# Reading a nanobody interface with the toxin RelE

The target is RelE, the toxin of a bacterial addiction module. The site considered here is mostly helical, bordered by a strand and loops, and it mixes aromatic side chains with charged and polar ones.

Target sequence: MRPERPLLWVASSKRDYREFPSRVQDGFGFELYLAQTGQHPPSAKPLRGFGSGTLELVEDFDGDTYRTVYTVRFGEAIYVLHAFKKKSKRGIKTPQSDIDLIRRRLRDAEQDHAQRFKKESKR

Starting nanobody (VHH, 125 residues): QVQLQESGGGLVQAGGSLRLSCTTSGFTFSNYILSWFRQAPGEEREFVGAIFSSGIYTDYADSVKGRFTISRDNAKNTFYLQMNSLKTEDTAVYYCAARDSVRGMGVNPASYDYWGQGTQVTVSS

The two are predicted to dock like this:
Amino acid sequence: MRPERPLLWVASSKRDYREFPSRVQDGFGFELYLAQTGQHPPSAKPLRGFGSGTLELVEDFDGDTYRTVYTVRFGEAIYVLHAFKKKSKRGIKTPQSDIDLIRRRLRDAEQDHAQRFKKESKR
Amino acid sequence: QVQLQESGGGLVQAGGSLRLSCTTSGFTFSNYILSWFRQAPGEEREFVGAIFSSGIYTDYADSVKGRFTISRDNAKNTFYLQMNSLKTEDTAVYYCAARDSVRGMGVNPASYDYWGQGTQVTVSS
């Protein structure tokens, strides 16, 4: 039996994800499921500058590129940090504003993890 | 009110085929991941397979890969389990289940929001 981690959405990431076309939501949903069960999603790549535990999924649909960034750094859960659309004709780099948002939300995920999965005092 | 109802169970000989249906109501069908689980006597419910809302993405337990196929008809609010090359080990009560897609998909029965009442499949040798 494959282990399964809960999927937790940081800030507006769920709302932003829900605005994607249904086909895009379905594709990301499947890849997030693979991540939840300890499998490697086919499009997942480490996000440059965030270590090996923060990853980006990519879905191309109808001429647009969609991205979903998640982290497995905290062990007990997968945190979805950011979901956004990127036009394919605008270049391939993630805009700095999205990078800054992801960095802020990674800090938010760390705080949530510490509070949500805090162990009782061992002593 | 959310309802799921399985049908199509019965007795079949090993090597045979059977098709189960699950009719759903009371939720927006396209927002849900739909799964089949089964439970043999004295065993825990086990994941059989799931189908995502578009019908393009599926996953299956290793024990049924290549033999079972899940499909869905969003216009009819129904999804199906086609079981081929049945074995006596496939004997169980089969349940359909649903989970909101934004909660992610799980293989653990405890992670599903809604369940049918089950239909018996018996495979004789």

Residues are numbered sequentially along each chain, without an antibody numbering scheme. None of these binders was made or assayed; all structures and binding effects are predictions.

At the start, the binder's CDR2 loop lies against target D26, F30 and Y33, while CDR3 reaches target E4, W9 and R18. Every replacement is in the binder. Each mutant is built on and compared with the reference, meaning the best design so far.

## 1. S30P

S30P, in CDR1, is predicted to be advantageous. The serine has no persistent contact, whereas proline grazes target R18, S22 and Q25, and neighboring binder N31 settles against Q25. Because proline restricts the backbone, it may help by shaping the loop. This mutant becomes the reference.

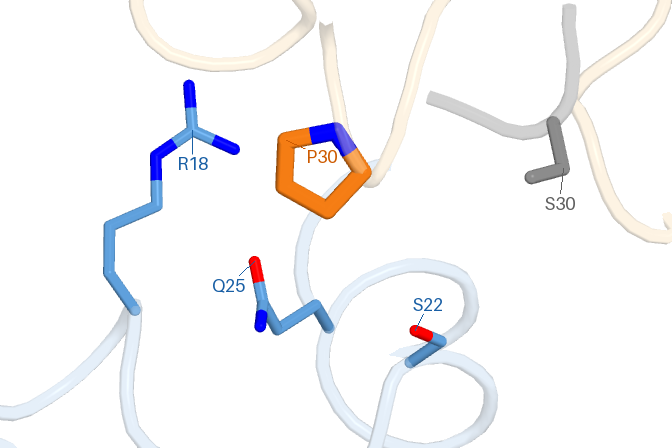
S30P near target R18, S22 and Q25, with the old binder overlaid on the new pose, the old side chain gray, the new one orange and target residues blue. Throughout, dashed lines are the polar contacts of just the one model drawn; the text goes by what most predictions agree on, which may be fewer bonds.

## 2. M105F

M105F, in CDR3, is predicted to be tolerated, with no clear change. Methionine rests against target E4, Q36 and T37; phenylalanine keeps E4 and exchanges the others for P6. The trade appears even, and the reference keeps methionine.

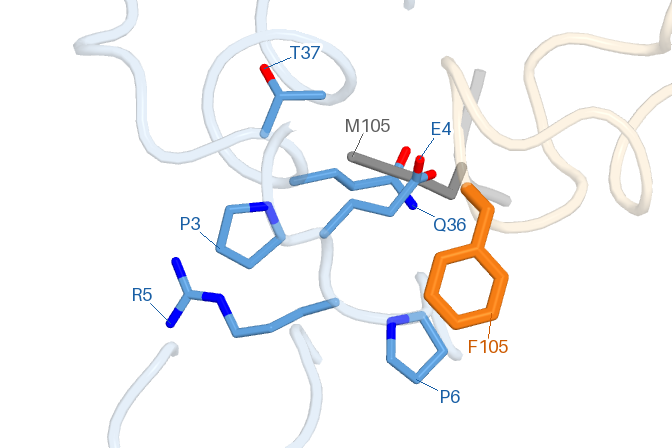
M105F with target E4, P6, Q36 and T37.

## 3. F52Y

F52Y, in CDR2, is computed to be strongly unfavorable. Phenylalanine lies against target G29, F30 and Y33. Tyrosine exchanges Y33 for D26 and hydrogen-bonds to the backbone of G29 and F30, while binder S53 loses its backbone hydrogen bond to target D26. Accommodating the extra hydroxyl seems to disturb the loop more than the new bonds repay.

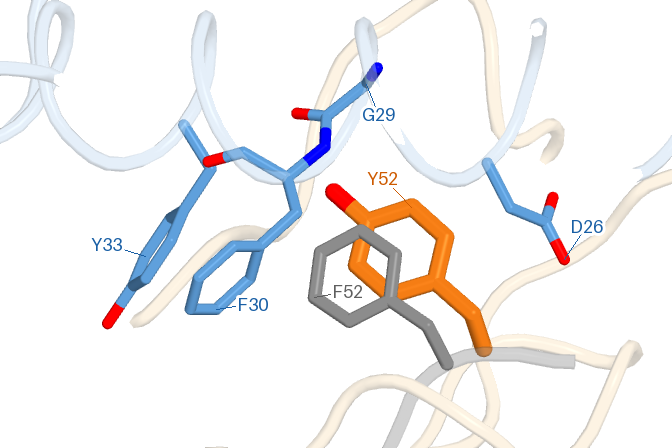
F52Y beside target D26, G29, F30 and Y33.

## 4. P30F, D59A, M105D and N108S

Together, P30F, D59A, M105D and N108S are predicted to be severely damaging. The new phenylalanine meets target S22, but alanine at CDR2 position 59 forfeits a salt bridge to target R2 and a hydrogen bond to Y33. Binder D105 leaves target Q36 and T37 and sets a like charge beside E4, to which binder S108 keeps only a backbone hydrogen bond. No single replacement can be blamed.

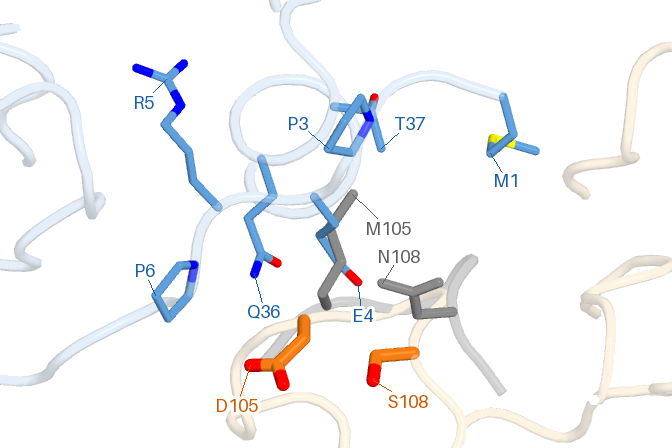
M105D and N108S near target E4, Q36 and T37.

## 5. F52L, T58V, D59Y and N108R

The combination of F52L, T58V, D59Y and N108R is computed to be highly unfavorable. In the reference, the three CDR2 residues meet the target around F30, Y33 and R2, and binder N108 hydrogen-bonds to target E4. The mutant cannot be placed reliably on the target, so its contacts are unknown.

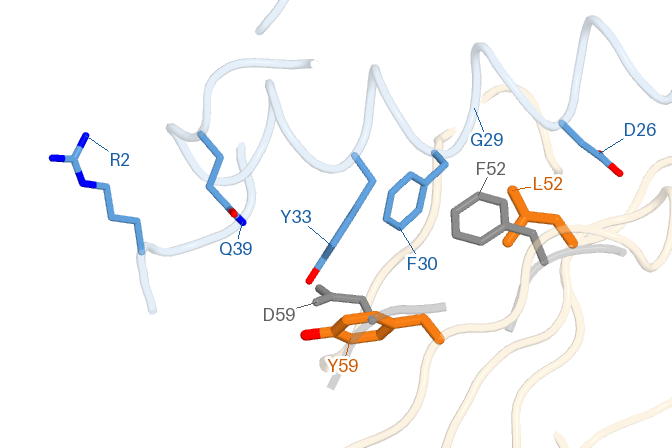
F52L and D59Y with target R2, G29, F30 and Y33.

## 6. N31Q, F52R, Y57N and S111T

Introducing N31Q, F52R, Y57N and S111T is predicted to be very damaging. Beforehand, binder N31 hydrogen-bonds to target Q25, binder S111 skims target E4, and the two aromatic rings share target F30. Replacing both rings with polar groups is a plausible cause, but the changes are not separated and the modelled complex is uncertain.

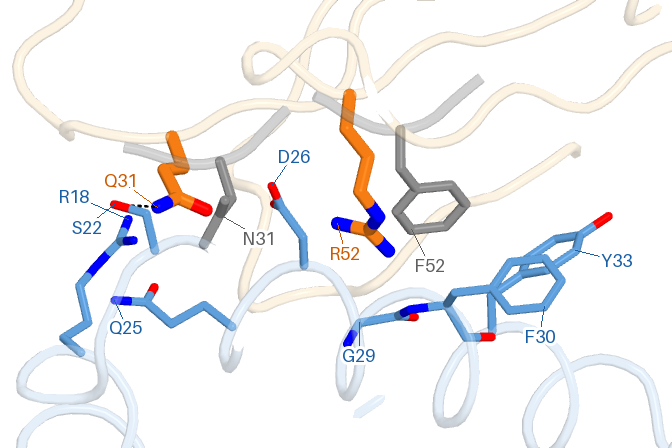
F52R and N31Q with target Q25, G29, F30 and Y33.

## 7. G106L

G106L, in CDR3, is computed to be about neutral. Glycine only brushes target Y33; leucine leans on that ring and makes a backbone hydrogen bond to target E4. However, binder V107 loses contact with target Y33 and T37, and binder K65 approaches the like charge of target R2. Gains and losses may cancel, and glycine stays.

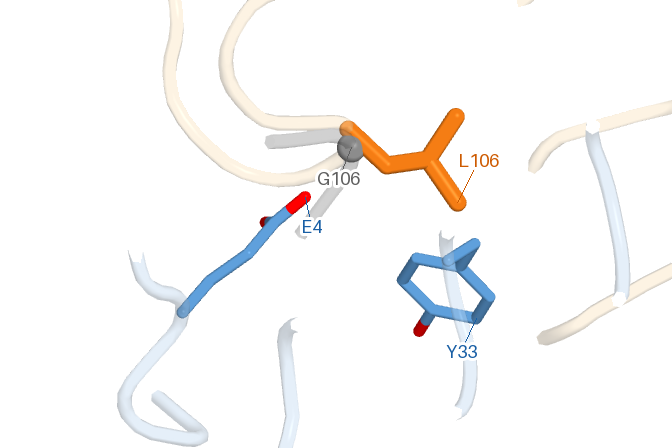
G106L beside target E4 and Y33.

## 8. Y57V

Y57V, in CDR2, is predicted to be severely damaging. Tyrosine spreads across target D26, G27 and F30, whereas the valine mutant has no dependable placement. A helical glycine such as G27 leaves a flat patch that a ring can cover, and valine is probably too short to do so.

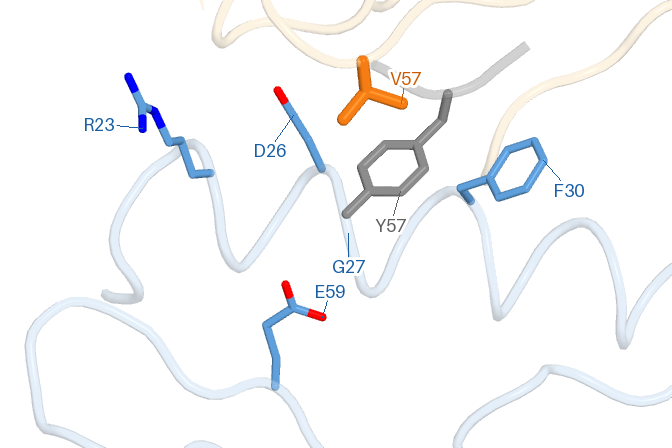
Y57V near target D26, G27 and F30.

## 9. Y57D

Y57D is computed to be strongly unfavorable. It removes the same ring and could bring a negative charge near target D26, although the new arrangement is too uncertain to tell. Since uncharged valine also fares badly, loss of aromatic surface is the simpler inference.

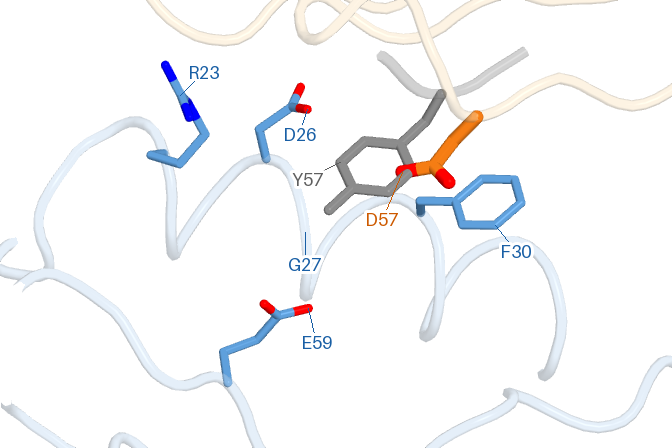
Y57D near target D26, G27 and F30.

## 10. N31H

N31H, in CDR1, is predicted to be damaging. Histidine touches target S22 and Q25 but lacks asparagine's hydrogen bond to Q25. Binder S53 and S54 also lose their backbone hydrogen bonds to target D26, suggesting that added bulk here unsettles CDR2.

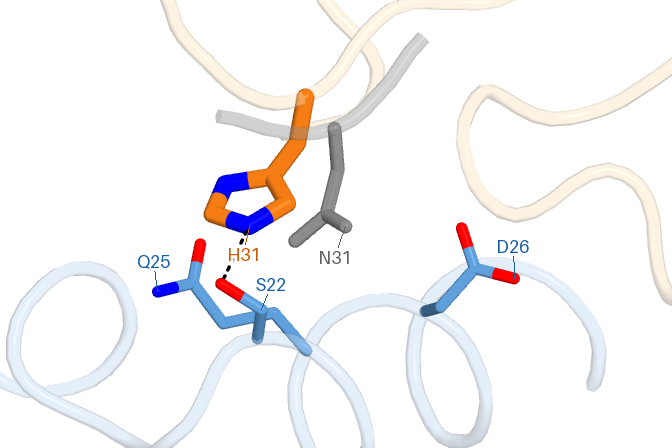
N31H with target S22, Q25 and D26.

## 11. V102P

V102P, in CDR3, is computed to be unfavorable. Both residues nestle among target W9, K14, Y17 and R18 and make a backbone hydrogen bond to W9. Elsewhere, binder N108 loses packing against target E4, and binder N31 gains a hydrogen bond to target S22. These contacts do not explain the decline.

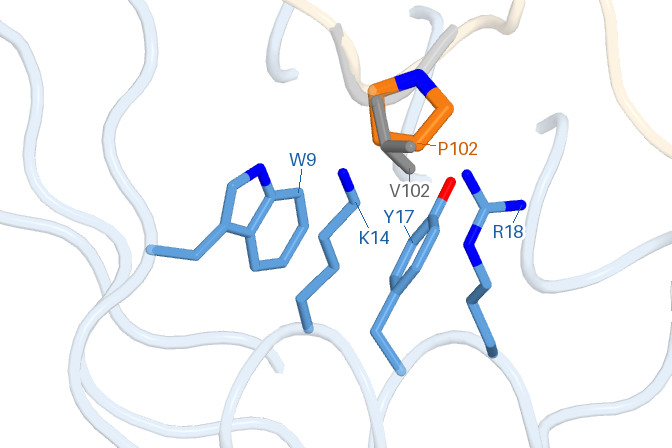
V102P among target W9, K14, Y17 and R18.

## 12. P30E

P30E is predicted to be damaging. Proline's light contacts with target R18, S22 and Q25 disappear, and glutamate forms no lasting salt bridge to R18. Binder N31 also loses its packing against target Q25, consistent with proline holding CDR1 in a useful shape.

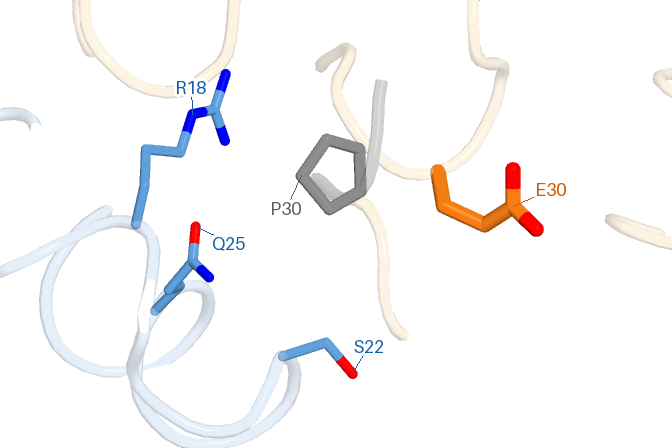
P30E near target R18, S22 and Q25.

## 13. D59Y

On its own, D59Y is computed to be unfavorable. Tyrosine lies against target F30 and Y33 but gives up aspartate's salt bridge to R2 and hydrogen bond to Y33. Binder F52 also loses touch with target Y33. The edge of this aromatic patch apparently suits a small polar partner better than another ring.

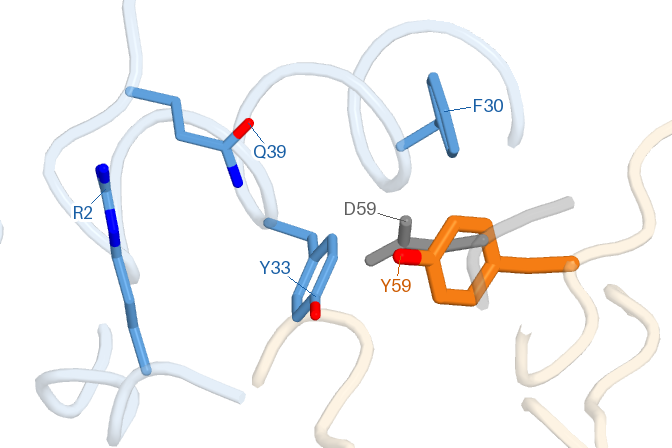
D59Y with target R2, F30, Y33 and Q39.

## 14. N31G, L34E, F52N and V107T

Together, N31G, L34E, F52N and V107T are predicted to be advantageous. Binder G31 gives up the contacts with target Q25, and binder position 34 has no persistent contact before or after. Asparagine at 52 keeps target F30, leaves G29 and Y33, and hydrogen-bonds to D26, while binder I33 now meets target F30 and Y33.

Threonine at CDR3 position 107, shaped like valine but bearing a hydroxyl, keeps target Y33, leaves T37 and hydrogen-bonds to E4. Supplying donors to two acidic target residues may explain the gain, though no replacement is isolated. All four enter the reference.

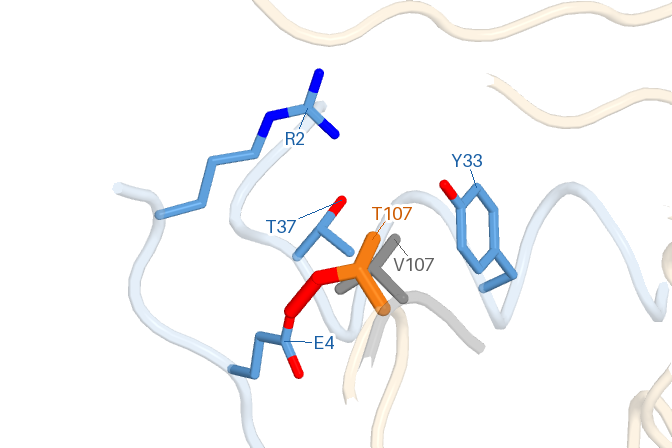
V107T beside target E4, Y33 and T37.

## 15. T58W

T58W, in CDR2, is computed to be highly unfavorable. Threonine makes only glancing contact with target F30, and the tryptophan mutant yields no trustworthy complex. The large ring may displace the flanking binder residues Y57 and D59, but the contacts cannot confirm this.

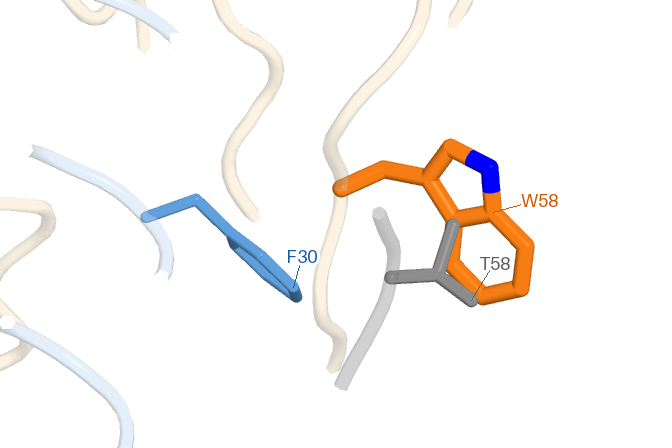
T58W near target F30.

## 16. N52Y

N52Y is predicted to be severely damaging. It removes the asparagine that touches target F30 and hydrogen-bonds to D26, and the binder's placement becomes uncertain. Tyrosine has now fared badly against both phenylalanine and asparagine, which suggests that it is too long for this space.

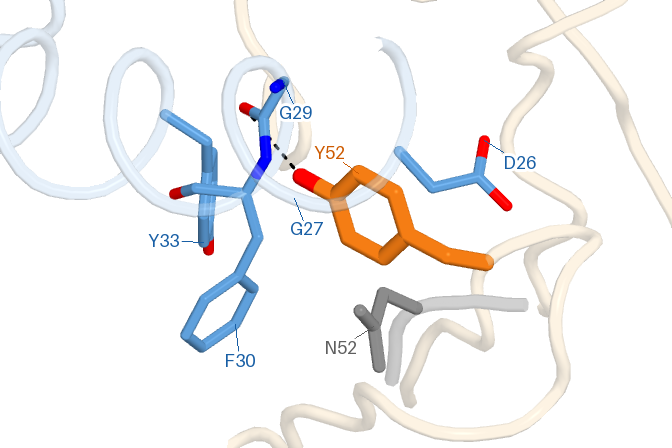
N52Y with target D26, G29, F30 and Y33.

## 17. I56T

I56T, in CDR2, is computed to be favorable. Isoleucine touched target R23 in earlier designs, but here neither residue has a lasting contact, and binder N108 loses a backbone hydrogen bond to target E4. The contacts do not account for the gain; perhaps a polar side chain better suits an unengaged position. Threonine is carried forward.

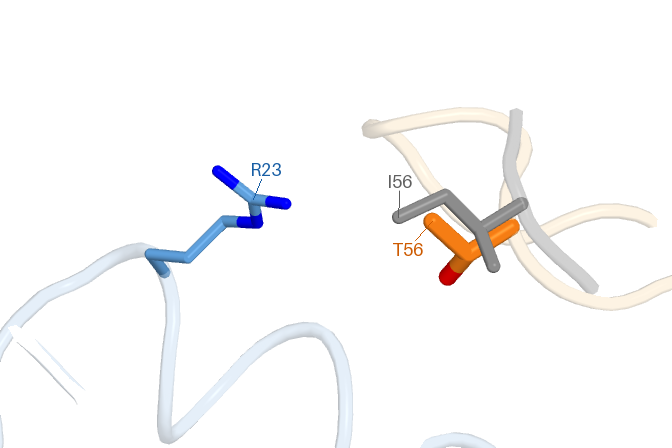
I56T with target R23.

## 18. S101Y

S101Y, in CDR3, is predicted to be damaging. Serine sits against target G29; tyrosine also reaches Q25 and hydrogen-bonds to D26. Meanwhile, binder M105 and T107 lose packing against target R5 and E4, respectively. The larger residue may gain local contacts at the expense of the rest of the loop, and serine stays.

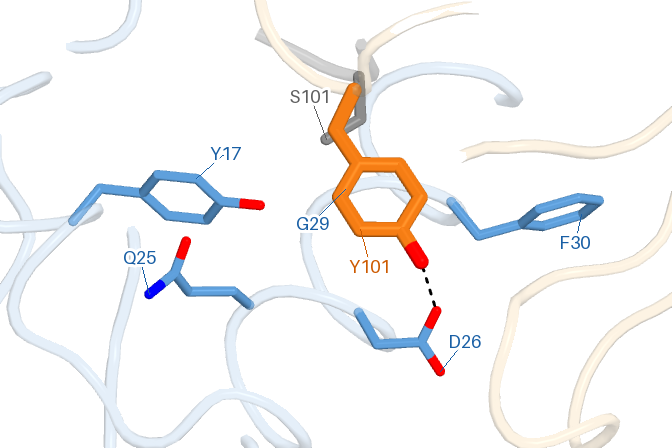
S101Y beside target Q25, D26 and G29.

## The resulting design

The best design is mutant 17, which carries S30P, N31G, L34E, F52N, I56T and V107T. It is computed to be far more favorable than the start, and its interface is predicted with confidence.

Final sequence: QVQLQESGGGLVQAGGSLRLSCTTSGFTFPGYIESWFRQAPGEEREFVGAINSSGTYTDYADSVKGRFTISRDNAKNTFYLQMNSLKTEDTAVYYCAARDSVRGMGTNPASYDYWGQGTQVTVSS

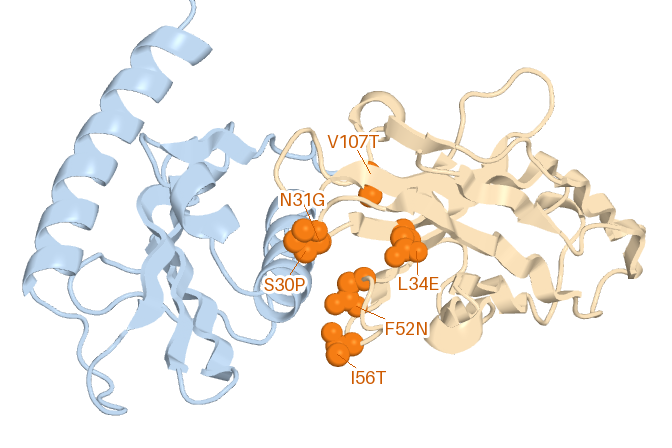
The whole final complex, with the target pale blue, the binder pale orange and side chains that differ from the start as orange spheres.

## What RelE wants from a binder

The predictions favor covering target F30 and Y33 while satisfying the polar groups around them. Binder Y57 supplies an aromatic ring over target G27 and F30, and binder I33 adds hydrophobic contact. Aspartate is favored at binder position 59, where it ends up hydrogen-bonded to target Y33 and Q39. The small polar binder residues N52, S53 and S54 all hydrogen-bond to target D26. Proline at binder position 30 and threonine at 56 each help, probably indirectly.

In the modelled CDR3, D100 forms a salt bridge with target R18, V102 fits against target W9 and Y17, and T107 hydrogen-bonds to target E4, although the separate contributions of D100 and T107 are unknown. Binder position 105 tolerates phenylalanine, and 106 tolerates leucine.

The predictions disfavor removing the ring at binder position 57, placing tyrosine at 52, 59 or 101, adding bulk at 31 or 58, and introducing glutamate at 30 or proline at 102. On this surface, they generally favor preserving the fit of neighboring residues over enlarging a side chain to gain contacts.